Editing a nanobody against a nucleotidyltransferase

The target is a nucleotidyltransferase from Verrucomicrobiota: MNNPHFILQTLDRHLDHPVELTLYGRGALALGFPSHEAKHETTQDVDAIIPLVQLDELRADEQFWDARDATNAELAGRGLYLTHLFTDADVFLRPEWLRHRVPIPSSFPHLRLFRPATIDFILTKMMRGDDREDLSDIEFLLRQEPVTEAELRAAFACARVPEFQELHDAFRAAQPKVLQLARLLAGKS

The starting nanobody, numbered sequentially along its chain, is: QVQLVESGGGLVQAGGSLRLSCAASGRTSRLLTIGWFRQAQGKEREFVATILKADGSTYYTNSVKGRFTISRDDATNTVYLQMNSLKPEDTAIYYCAAELIGSFALASRPDFYLYWGQGTQVTVSS

Co-folded model of the target and the binder:
């Protein structure tokens, strides 16, 4: 069972017009790559990043919010949710992340799905420092698309990090571990 | 579609405590960011505290850290602000605010919030 797909299929059935969503988190891992891990399919929710330039348009889209409510109501008995809609100000991303988004192919009549580029997706997983599950997801991402140590260092230098000391500390703590993963996977190729 | 009603304001001596409540009605399941703001006479509305629905994380302005606690009761759709060690400079109209989108980075900005209550007066006497 692919839970992220089922949640989005339910949302799409309740929509009456095209809607663009940029997925992140485990739902985007389950849907955004040709192969994925079983733990990505069993995640109970789908999360999205709302670009600040699209915020007012989405807030005014009453039908979208009705569809989200209907989706969550329909799926509540199964413990499945479309829950986290964060802005791009709330996640670690490169400044031009929006231009680099990757379409997620789908047959949905209304939903137009995207994920962050692999480098930006890695950045979003560095917000909890050396968290073991986040590092496991970063390893998955590096296996899907080779990213050099030089490319990672460039991304770290330009990434937008929200102005909270704990997040800056987490970012600094995660960097050597992400670079180590990239080196280890490059040695195995 | 969402209505917010604050209560619990009043007159209290410096060093005292008050608990403000924000009761939400309507389509409250949509609300992902809920916060408290205050406006002293002659000043602009300023951020006090916020709570995110997704993970329950909380954020506070520096002047209230350690004295105020924001919390949420999902069963009653109510958000609380427990205010301890009150000071005369805490005197203000306190507003509850809510937003459809989760954000800690934008939570301190009044223009981020879509819904607002009418406010409740807190007066701290010296």
């Amino acid at each position: 069972m692919n839970n992220p797909h089922f949640i989005l299929q339910t949302l799409d059935r309740h929509l009456d017009h095209p809607v663009e969503l940029t997925l992140y988190g485990r739902g985007a891992l389950a849907l955004g790559f040709p192969s994925h891990e079983a733990k990505h399919e069993t995640t109970q929710d789908v999360d999205a990043i709302i670009p600040l330039v699209q915020l007012d348009e989405l807030r005014a889209d009453e039908q979208f919010w009705d569809a989200r409510d209907a989706t969550n109501a329909e799926l509540a008995g199964r413990g499945l949710y479309l829950t986290h809609l964060f802005t791009d100000a709330d996640v670690f991303l490169r400044p031009e992340w929006l231009r680099h988004r990757v379409p997620i192919p789908s047959s949905f009549p209304h939903l137009r799905l995207f994920r962050p580029a692999t480098i930006d997706f890695i950045l979003t997983k560095m917000m909890r420092g050396d968290d073991r599950e986040d590092l496991s997801d970063i390893e998955f991402l590096l296996r899907q698309e080779p990213v050099t140590e030089a490319e990672l260092r460039a991304a770290f230098a330009c990434a937008r990090v929200p102005e909270f000391q704990e997040l800056h500390d987490a970012f600094r703590a995660a960097q050597p571990k992400v670079l180590q993963l990239a080196r280890l996977l490059a040695g195995k190729s | 579609q969402v209505q917010l009603v604050e209560s619990g304001g009043g007159l209290v001596q410096a060093g005292g405590s008050l608990r403000l409540s924000c009761a939400a009605s309507g389509r409250t399941s949509r609300l992902l960011t809920i916060g408290w703001f205050r406006q002293a006479q002659g000043k602009e509305r300023e951020f006090v505290a916020t709570i995110l629905k997704a993970d329950g994380s909380t954020y506070y302005t520096n002047s209230v850290k350690g004295r105020f606690t924001i919390s949420r009761d999902d069963a009653t759709n109510t958000v609380y602000l427990q205010m301890n060690s009150l000071k005369p400079e805490d005197t203000a109209i306190y507003y509850c605010a809510a937003e459809l989108i989760g954000s800690f980075a934008l939570a301190s900005r009044p223009d981020f919030y879509l819904y607002w209550g009418q406010g409740t007066q807190v007066t701290v006497s010296s």

Every structure and effect described here comes from computer prediction, and none is measured.

The first design combines L100F and A105I in the binder's CDR3, and predicted affinity falls. F100 keeps the leucine's contact with target W65 and adds R59. I105 retains its contacts with target A89 and D90 and extends to P162 and F164, while binder L106 loses A89. Larger side chains can add contacts without improving the fit, though the cost cannot be assigned to either edit.

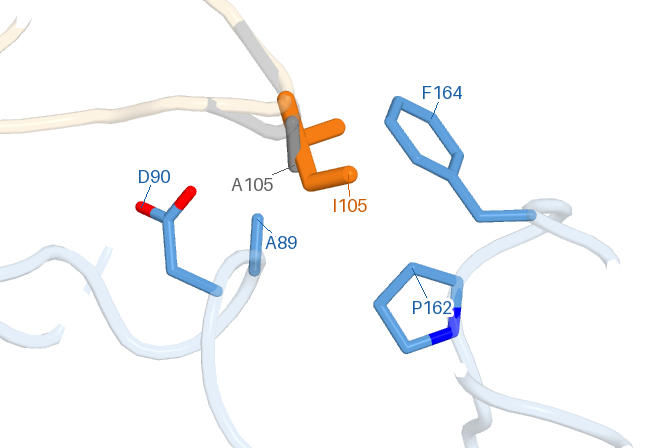
A105I beside target A89, D90, P162 and F164, with the old side chain gray, the new one orange and target residues blue. Each close-up shows one of several predicted models, with close polar atoms joined by dashes; the text goes by what most predictions agree on, which may be fewer bonds.

With S103R and F104K, also in CDR3, the design comes out far behind the start in the prediction. Originally, binder S103 hydrogen-bonds to target D90, and F104 lies against D90, P162, F164 and L167. The edited binder cannot be placed reliably, so its contacts are unknown. Positive charges might seem suited to D90, but lysine is probably a poor substitute for a ring in a largely hydrophobic patch.

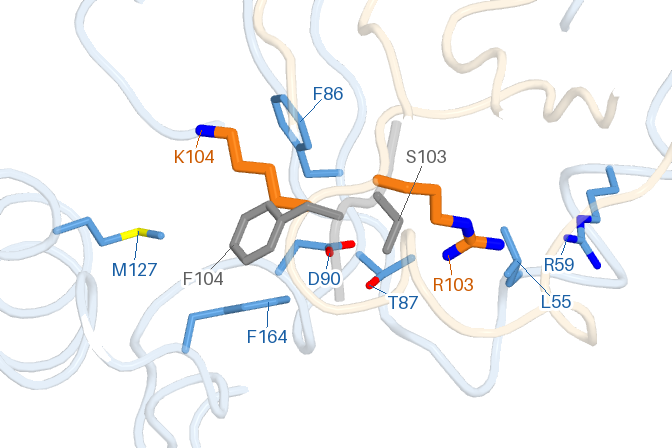
F104K and S103R, with target residues including F86, T87, D90 and F164.

Next come G102R and S103D, and predicted affinity falls sharply. Binder G102 pairs backbone to backbone with L85, in a target strand; R102 loses that hydrogen bond and leans on F86. D103 hydrogen-bonds to target T87 but brings a negative charge close to D90, the serine's former partner. Both the broken pairing and the repulsion could contribute.

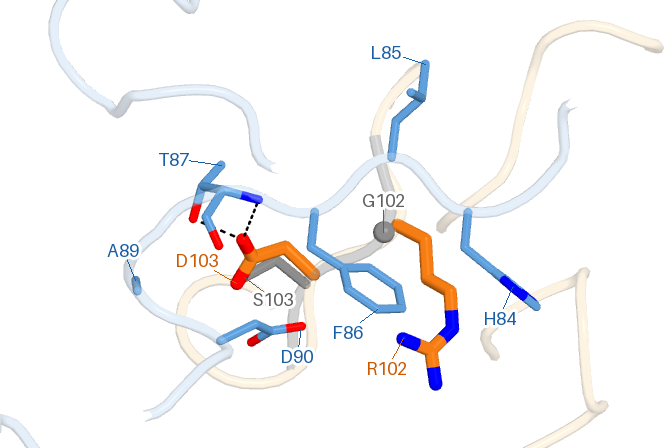
S103D and G102R near target L85, F86, T87 and D90.

The CDR2 edit Y59Q leaves predicted affinity about the same. Glutamine rests against target F164 as tyrosine does, so this contact seems not to need an aromatic ring. The starting design is retained.

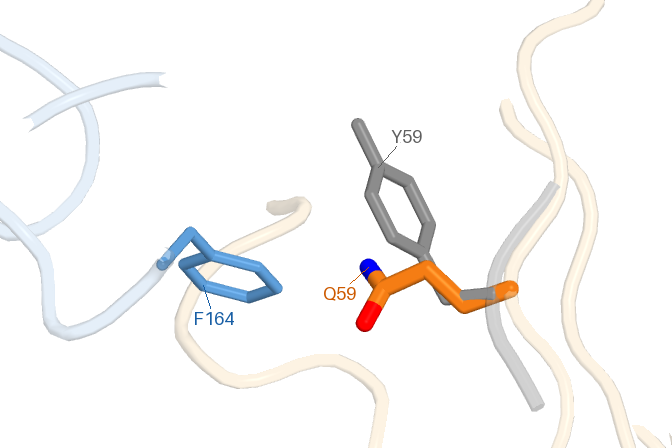
Y59Q beside target F164.

I34L, in CDR1, finishes level with the start in the prediction. Neither side chain has a steady contact with the target, and a new contact between binder L100 and target R59 brings no evident benefit. The edit is not kept.

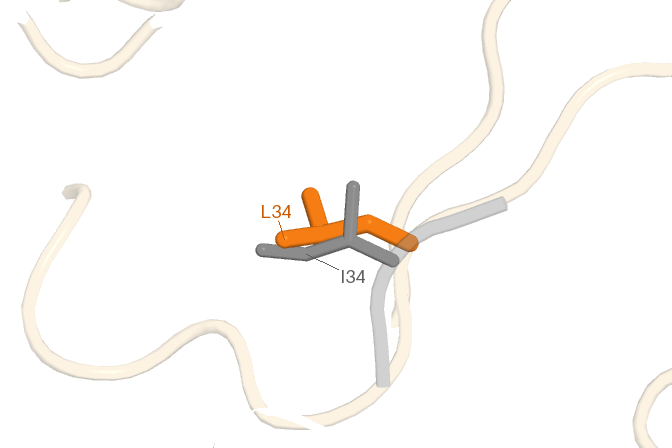
I34L, with no target residue close enough to be drawn.

With R30W in CDR1, predicted affinity rises. The arginine forms salt bridges with target E62, D66 and D69 and lies against W65. Tryptophan gives up the charge but sits against E62 and W65 and hydrogen-bonds to D66 and D69. Binder Q1, S29 and L32 gain contacts with target E62, R68 and L85, respectively, while binder Y59 loses F164. A broad ring that can also donate a hydrogen bond appears to suit this helix, and exposed salt bridges are often worth little because water competes for the charges. This becomes the best design so far.

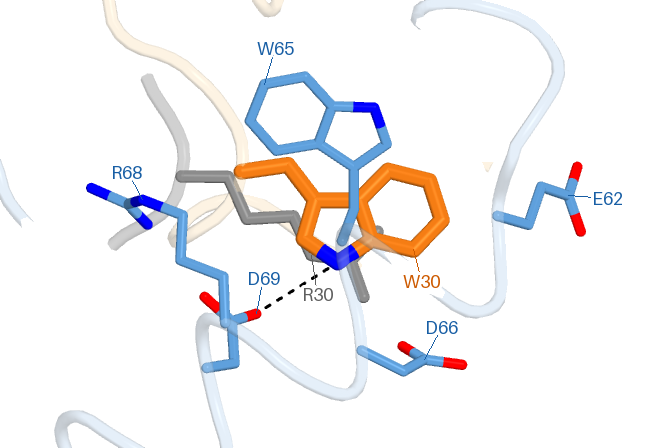
R30W among target E62, W65, D66, R68 and D69.

Adding W30H and S103H puts the design far behind in the prediction. Binder H30 still contacts target W65, now hydrogen-bonding to its backbone, and keeps a bond to D69, but it loses E62 and D66. H103 gives up the serine's bond to target D90 and only grazes F86, T87 and D90. Both sites lose something, and this design alone cannot separate their effects.

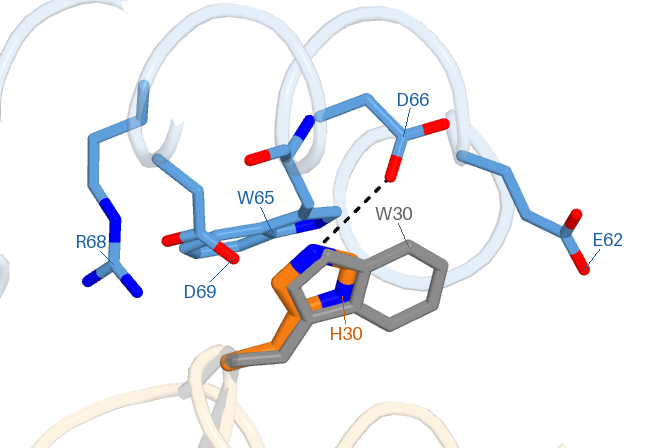
W30H with target E62, W65, D66, R68 and D69.

W30G alone makes predicted affinity fall. The tryptophan's contacts vanish, leaving a backbone hydrogen bond to target R68, and binder Q1, S29 and L100 lose contacts too. This suggests that the ring itself contributes, so W30 stays.

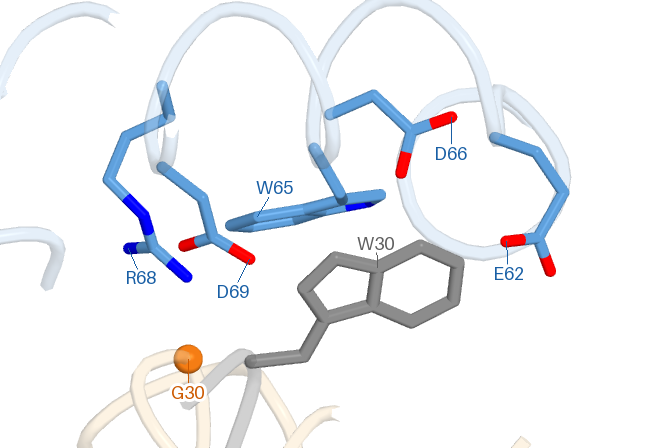
W30G with target E62, W65, D66, R68 and D69.

The pair T28H and S103H comes out ahead in the prediction. Binder T28 has no steady target contact, whereas H28 nestles against target E62, W65 and D66, hydrogen-bonding to D66 and to the backbone of E62 and D66. CDR1 rearranges: R27 gains a salt bridge to target E62, W30 now meets R68 and Y81, and Q1 and S29 lose contacts. H103 again only brushes the target. The contacts point to H28 as the likelier source of the gain, although it is never tested alone. Since S103H is tolerated here, W30H also becomes the main suspect in the earlier pair. Both edits join R30W in the best design so far.

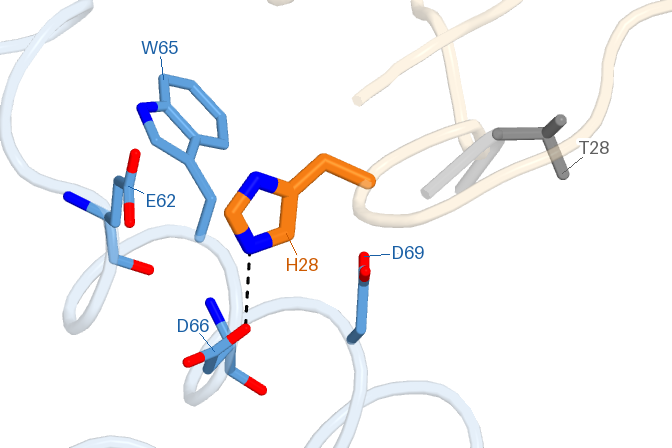
T28H near target E62, W65, D66 and D69, with the old binder laid onto the new pose.

G102D brings a steep fall in predicted affinity. The backbone bond to target L85 survives and the aspartate touches F86, but binder W30 loses target R68, Y81 and T83. As with arginine earlier, a side chain here may crowd the target strand and disturb contacts some distance away. Burying a charge against F86 could add to the cost.

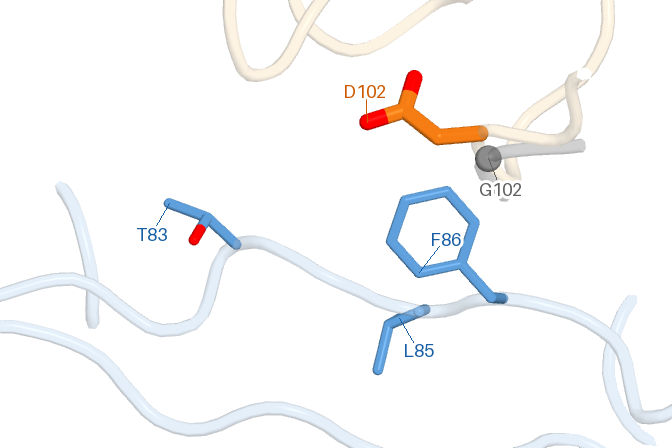
G102D beside target T83, L85 and F86.

With A54I in CDR2, the design comes out behind in the prediction. The alanine touches target H84 and F86; isoleucine keeps H84 but trades F86 for T83, and binder W30 loses target Y81. The branched side chain may be too bulky to settle where a methyl group fits.

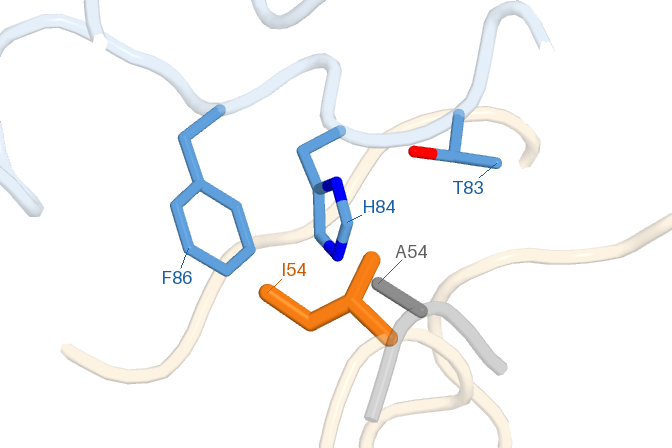
A54I near target T83, H84 and F86.

Predicted affinity falls a long way with binder edits L52M in CDR2 and L106F in CDR3. Both new residues keep their predecessors' partners: M52 meets target F86, and F106 meets target L52 and A89. Elsewhere, binder D55 gains target H84, while W30 loses Y81 and A54 loses F86. These modest shifts do not explain so large a drop.

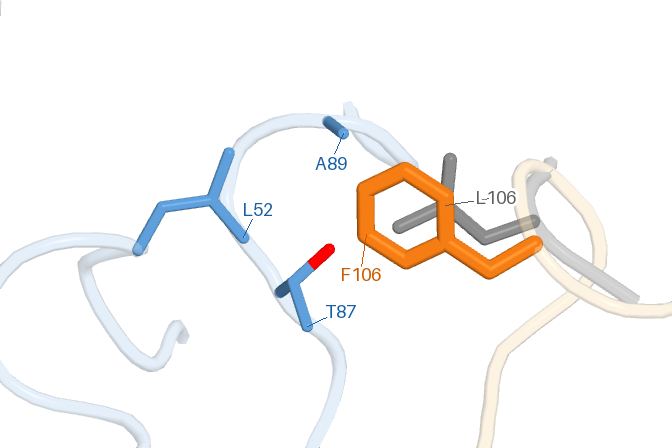
L106F with target L52, T87 and A89.

I101L together with G102I lands far behind in the prediction. In the best design so far, binder I101 sits among target I50, L55, W65, L85 and T87, and G102 bonds to the L85 backbone. After the edits, no dependable binding arrangement emerges. Another poor result without G102 fits a need for glycine, but reshaping the closely surrounded I101 may hurt as well.

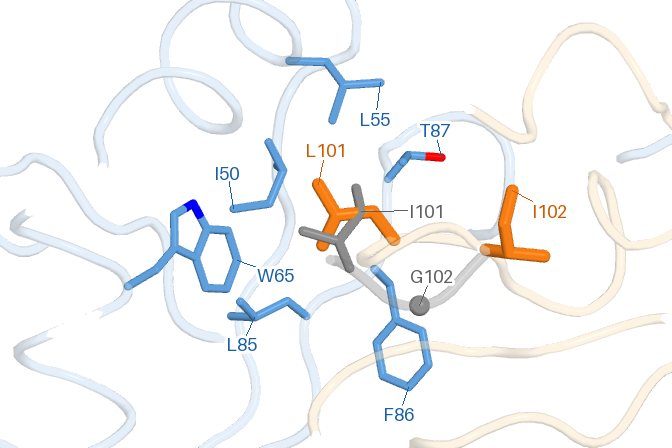
I101L and G102I with target I50, L55, W65, L85, F86 and T87.

With L32Q in CDR1 and F112M in CDR3, predicted affinity rises. Binder L32 rests on target T83 and L85; Q32 instead hydrogen-bonds to the T83 backbone and lies against F86. F112 only skims target L52, L55 and R59, whereas M112 settles against both leucines. Binder I101 trades target L85 for L58 and F86, and Y59 regains F164, while W30 loses Y81 and A54 loses F86. An amide suits an available backbone group, and flexible methionine may fit the leucines better than a rigid ring, but the credit belongs to the pair. Both are carried into the best design so far.

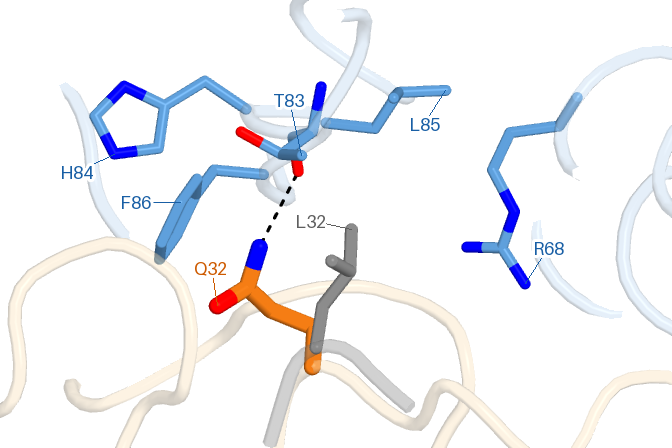
L32Q near target R68, T83, H84, L85 and F86.

Binder edits L52Y and A105N send predicted affinity sharply down. Y52 loses the leucine's contact with target F86 and finds no steady replacement. N105 keeps the alanine's backbone bond to target D90 and its contact with P162, and adds hydrogen bonds to the backbone of A89 and E163. Binder I101 shifts from target L58 and F86 to L85 and T87. The new bonds may not repay the lost hydrophobic contact and the cost of stripping water from an amide.

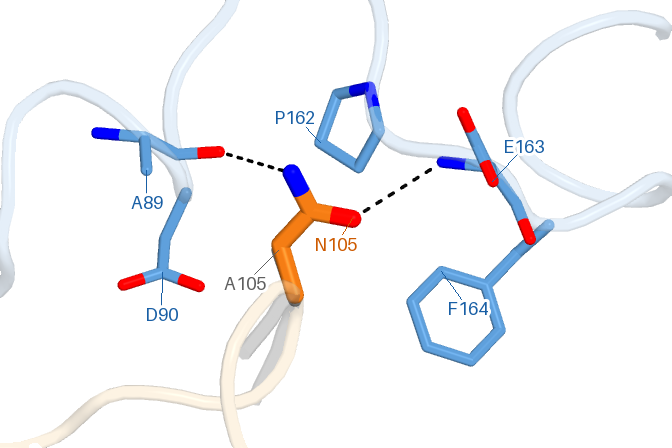
A105N with target A89, D90, P162, E163 and F164.

The CDR2 pair L52M and Y59F leaves predicted affinity essentially unchanged, and neither edit is kept. Binder M52 preserves the contact with target F86, and F59 the one with F164. Methionine's tolerance here suggests that L106F is the costlier half of the earlier pair, although the surrounding sequence has since changed.

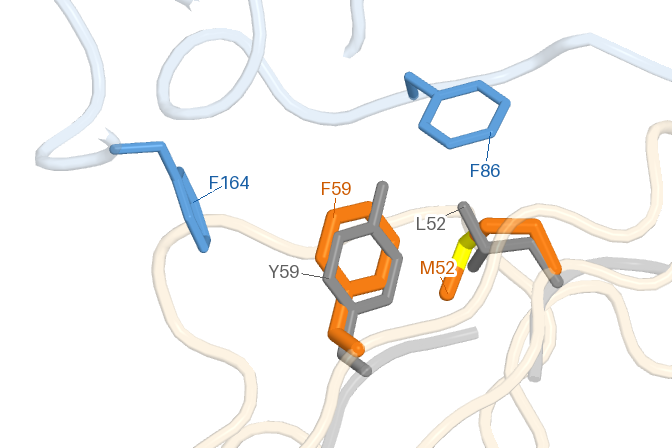
L52M and Y59F with target F86 and F164.

With H103V and Y113W in CDR3, the design comes out behind in the prediction. Old and new residues alike make only glancing contact, position 103 with target F86, T87 and D90, and position 113 with R59. Elsewhere, binder H28 loses its bond to the target E62 backbone, Q32 loses F86, I101 trades L58 for L85 and T87, and F104 gains F86. Any cost seems indirect, perhaps through loop shape.

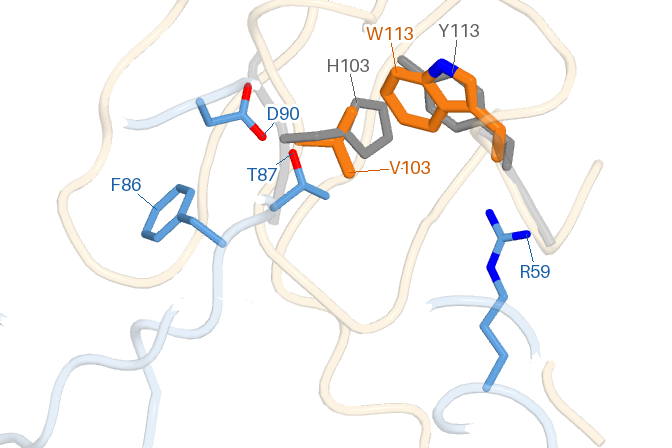
H103V and Y113W with target R59, F86, T87 and D90.

The best design overall carries T28H, R30W, L32Q, S103H and F112M. It comes out far ahead of the start in the prediction, with a confidently modelled interface.

Its sequence is: QVQLVESGGGLVQAGGSLRLSCAASGRHSWLQTIGWFRQAQGKEREFVATILKADGSTYYTNSVKGRFTISRDDATNTVYLQMNSLKPEDTAIYYCAAELIGHFALASRPDMYLYWGQGTQVTVSS

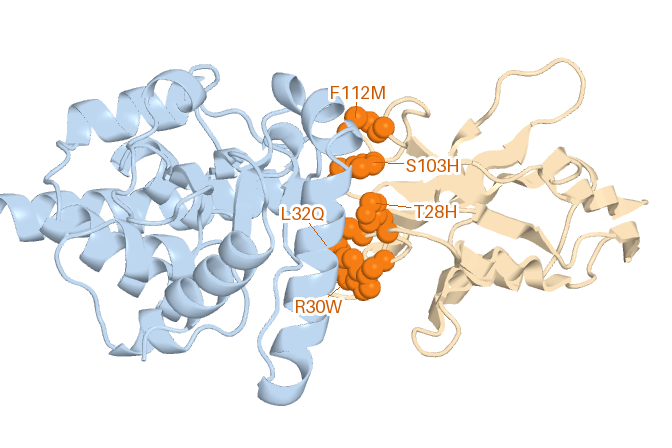
The whole final complex, with the target pale blue, the binder pale orange and side chains that differ from the start as orange spheres.

For this target, the predictions favor a hydrophobic CDR3 held by backbone hydrogen bonds. Binder I101 sits among target I50, L55, L58, W65 and F86, with L100 also on W65. G102 pairs with the target strand at L85 and T87. F104 covers target P162, F164 and L167, and both it and the small A105 bond to D90 through their backbones. Aliphatic side chains at binder 106 and 112 meet target L52, while binder E99 forms a salt bridge with target R59.

In CDR1, the predictions favor rings with hydrogen-bonding ability: H28 against target E62, W65 and D66, beside the salt bridges of R27, and W30 against R68 and T83. Binder Q32 offers an amide to the target T83 backbone. In CDR2, leucine or methionine at 52 suits target F86, alanine is preferred to isoleucine at 54, and position 59 accepts tyrosine, phenylalanine or glutamine.

The clearest things to avoid, each seen in a single edit, are aspartate at binder 102, glycine at 30 and extra bulk at 54. Paired edits also caution against other side chains at 102, charge at 103 or 104, histidine at 30, tyrosine at 52 and larger residues at 105 or 106. Throughout, the predictions favor side chains that fit without displacing their neighbors over those that simply add contacts.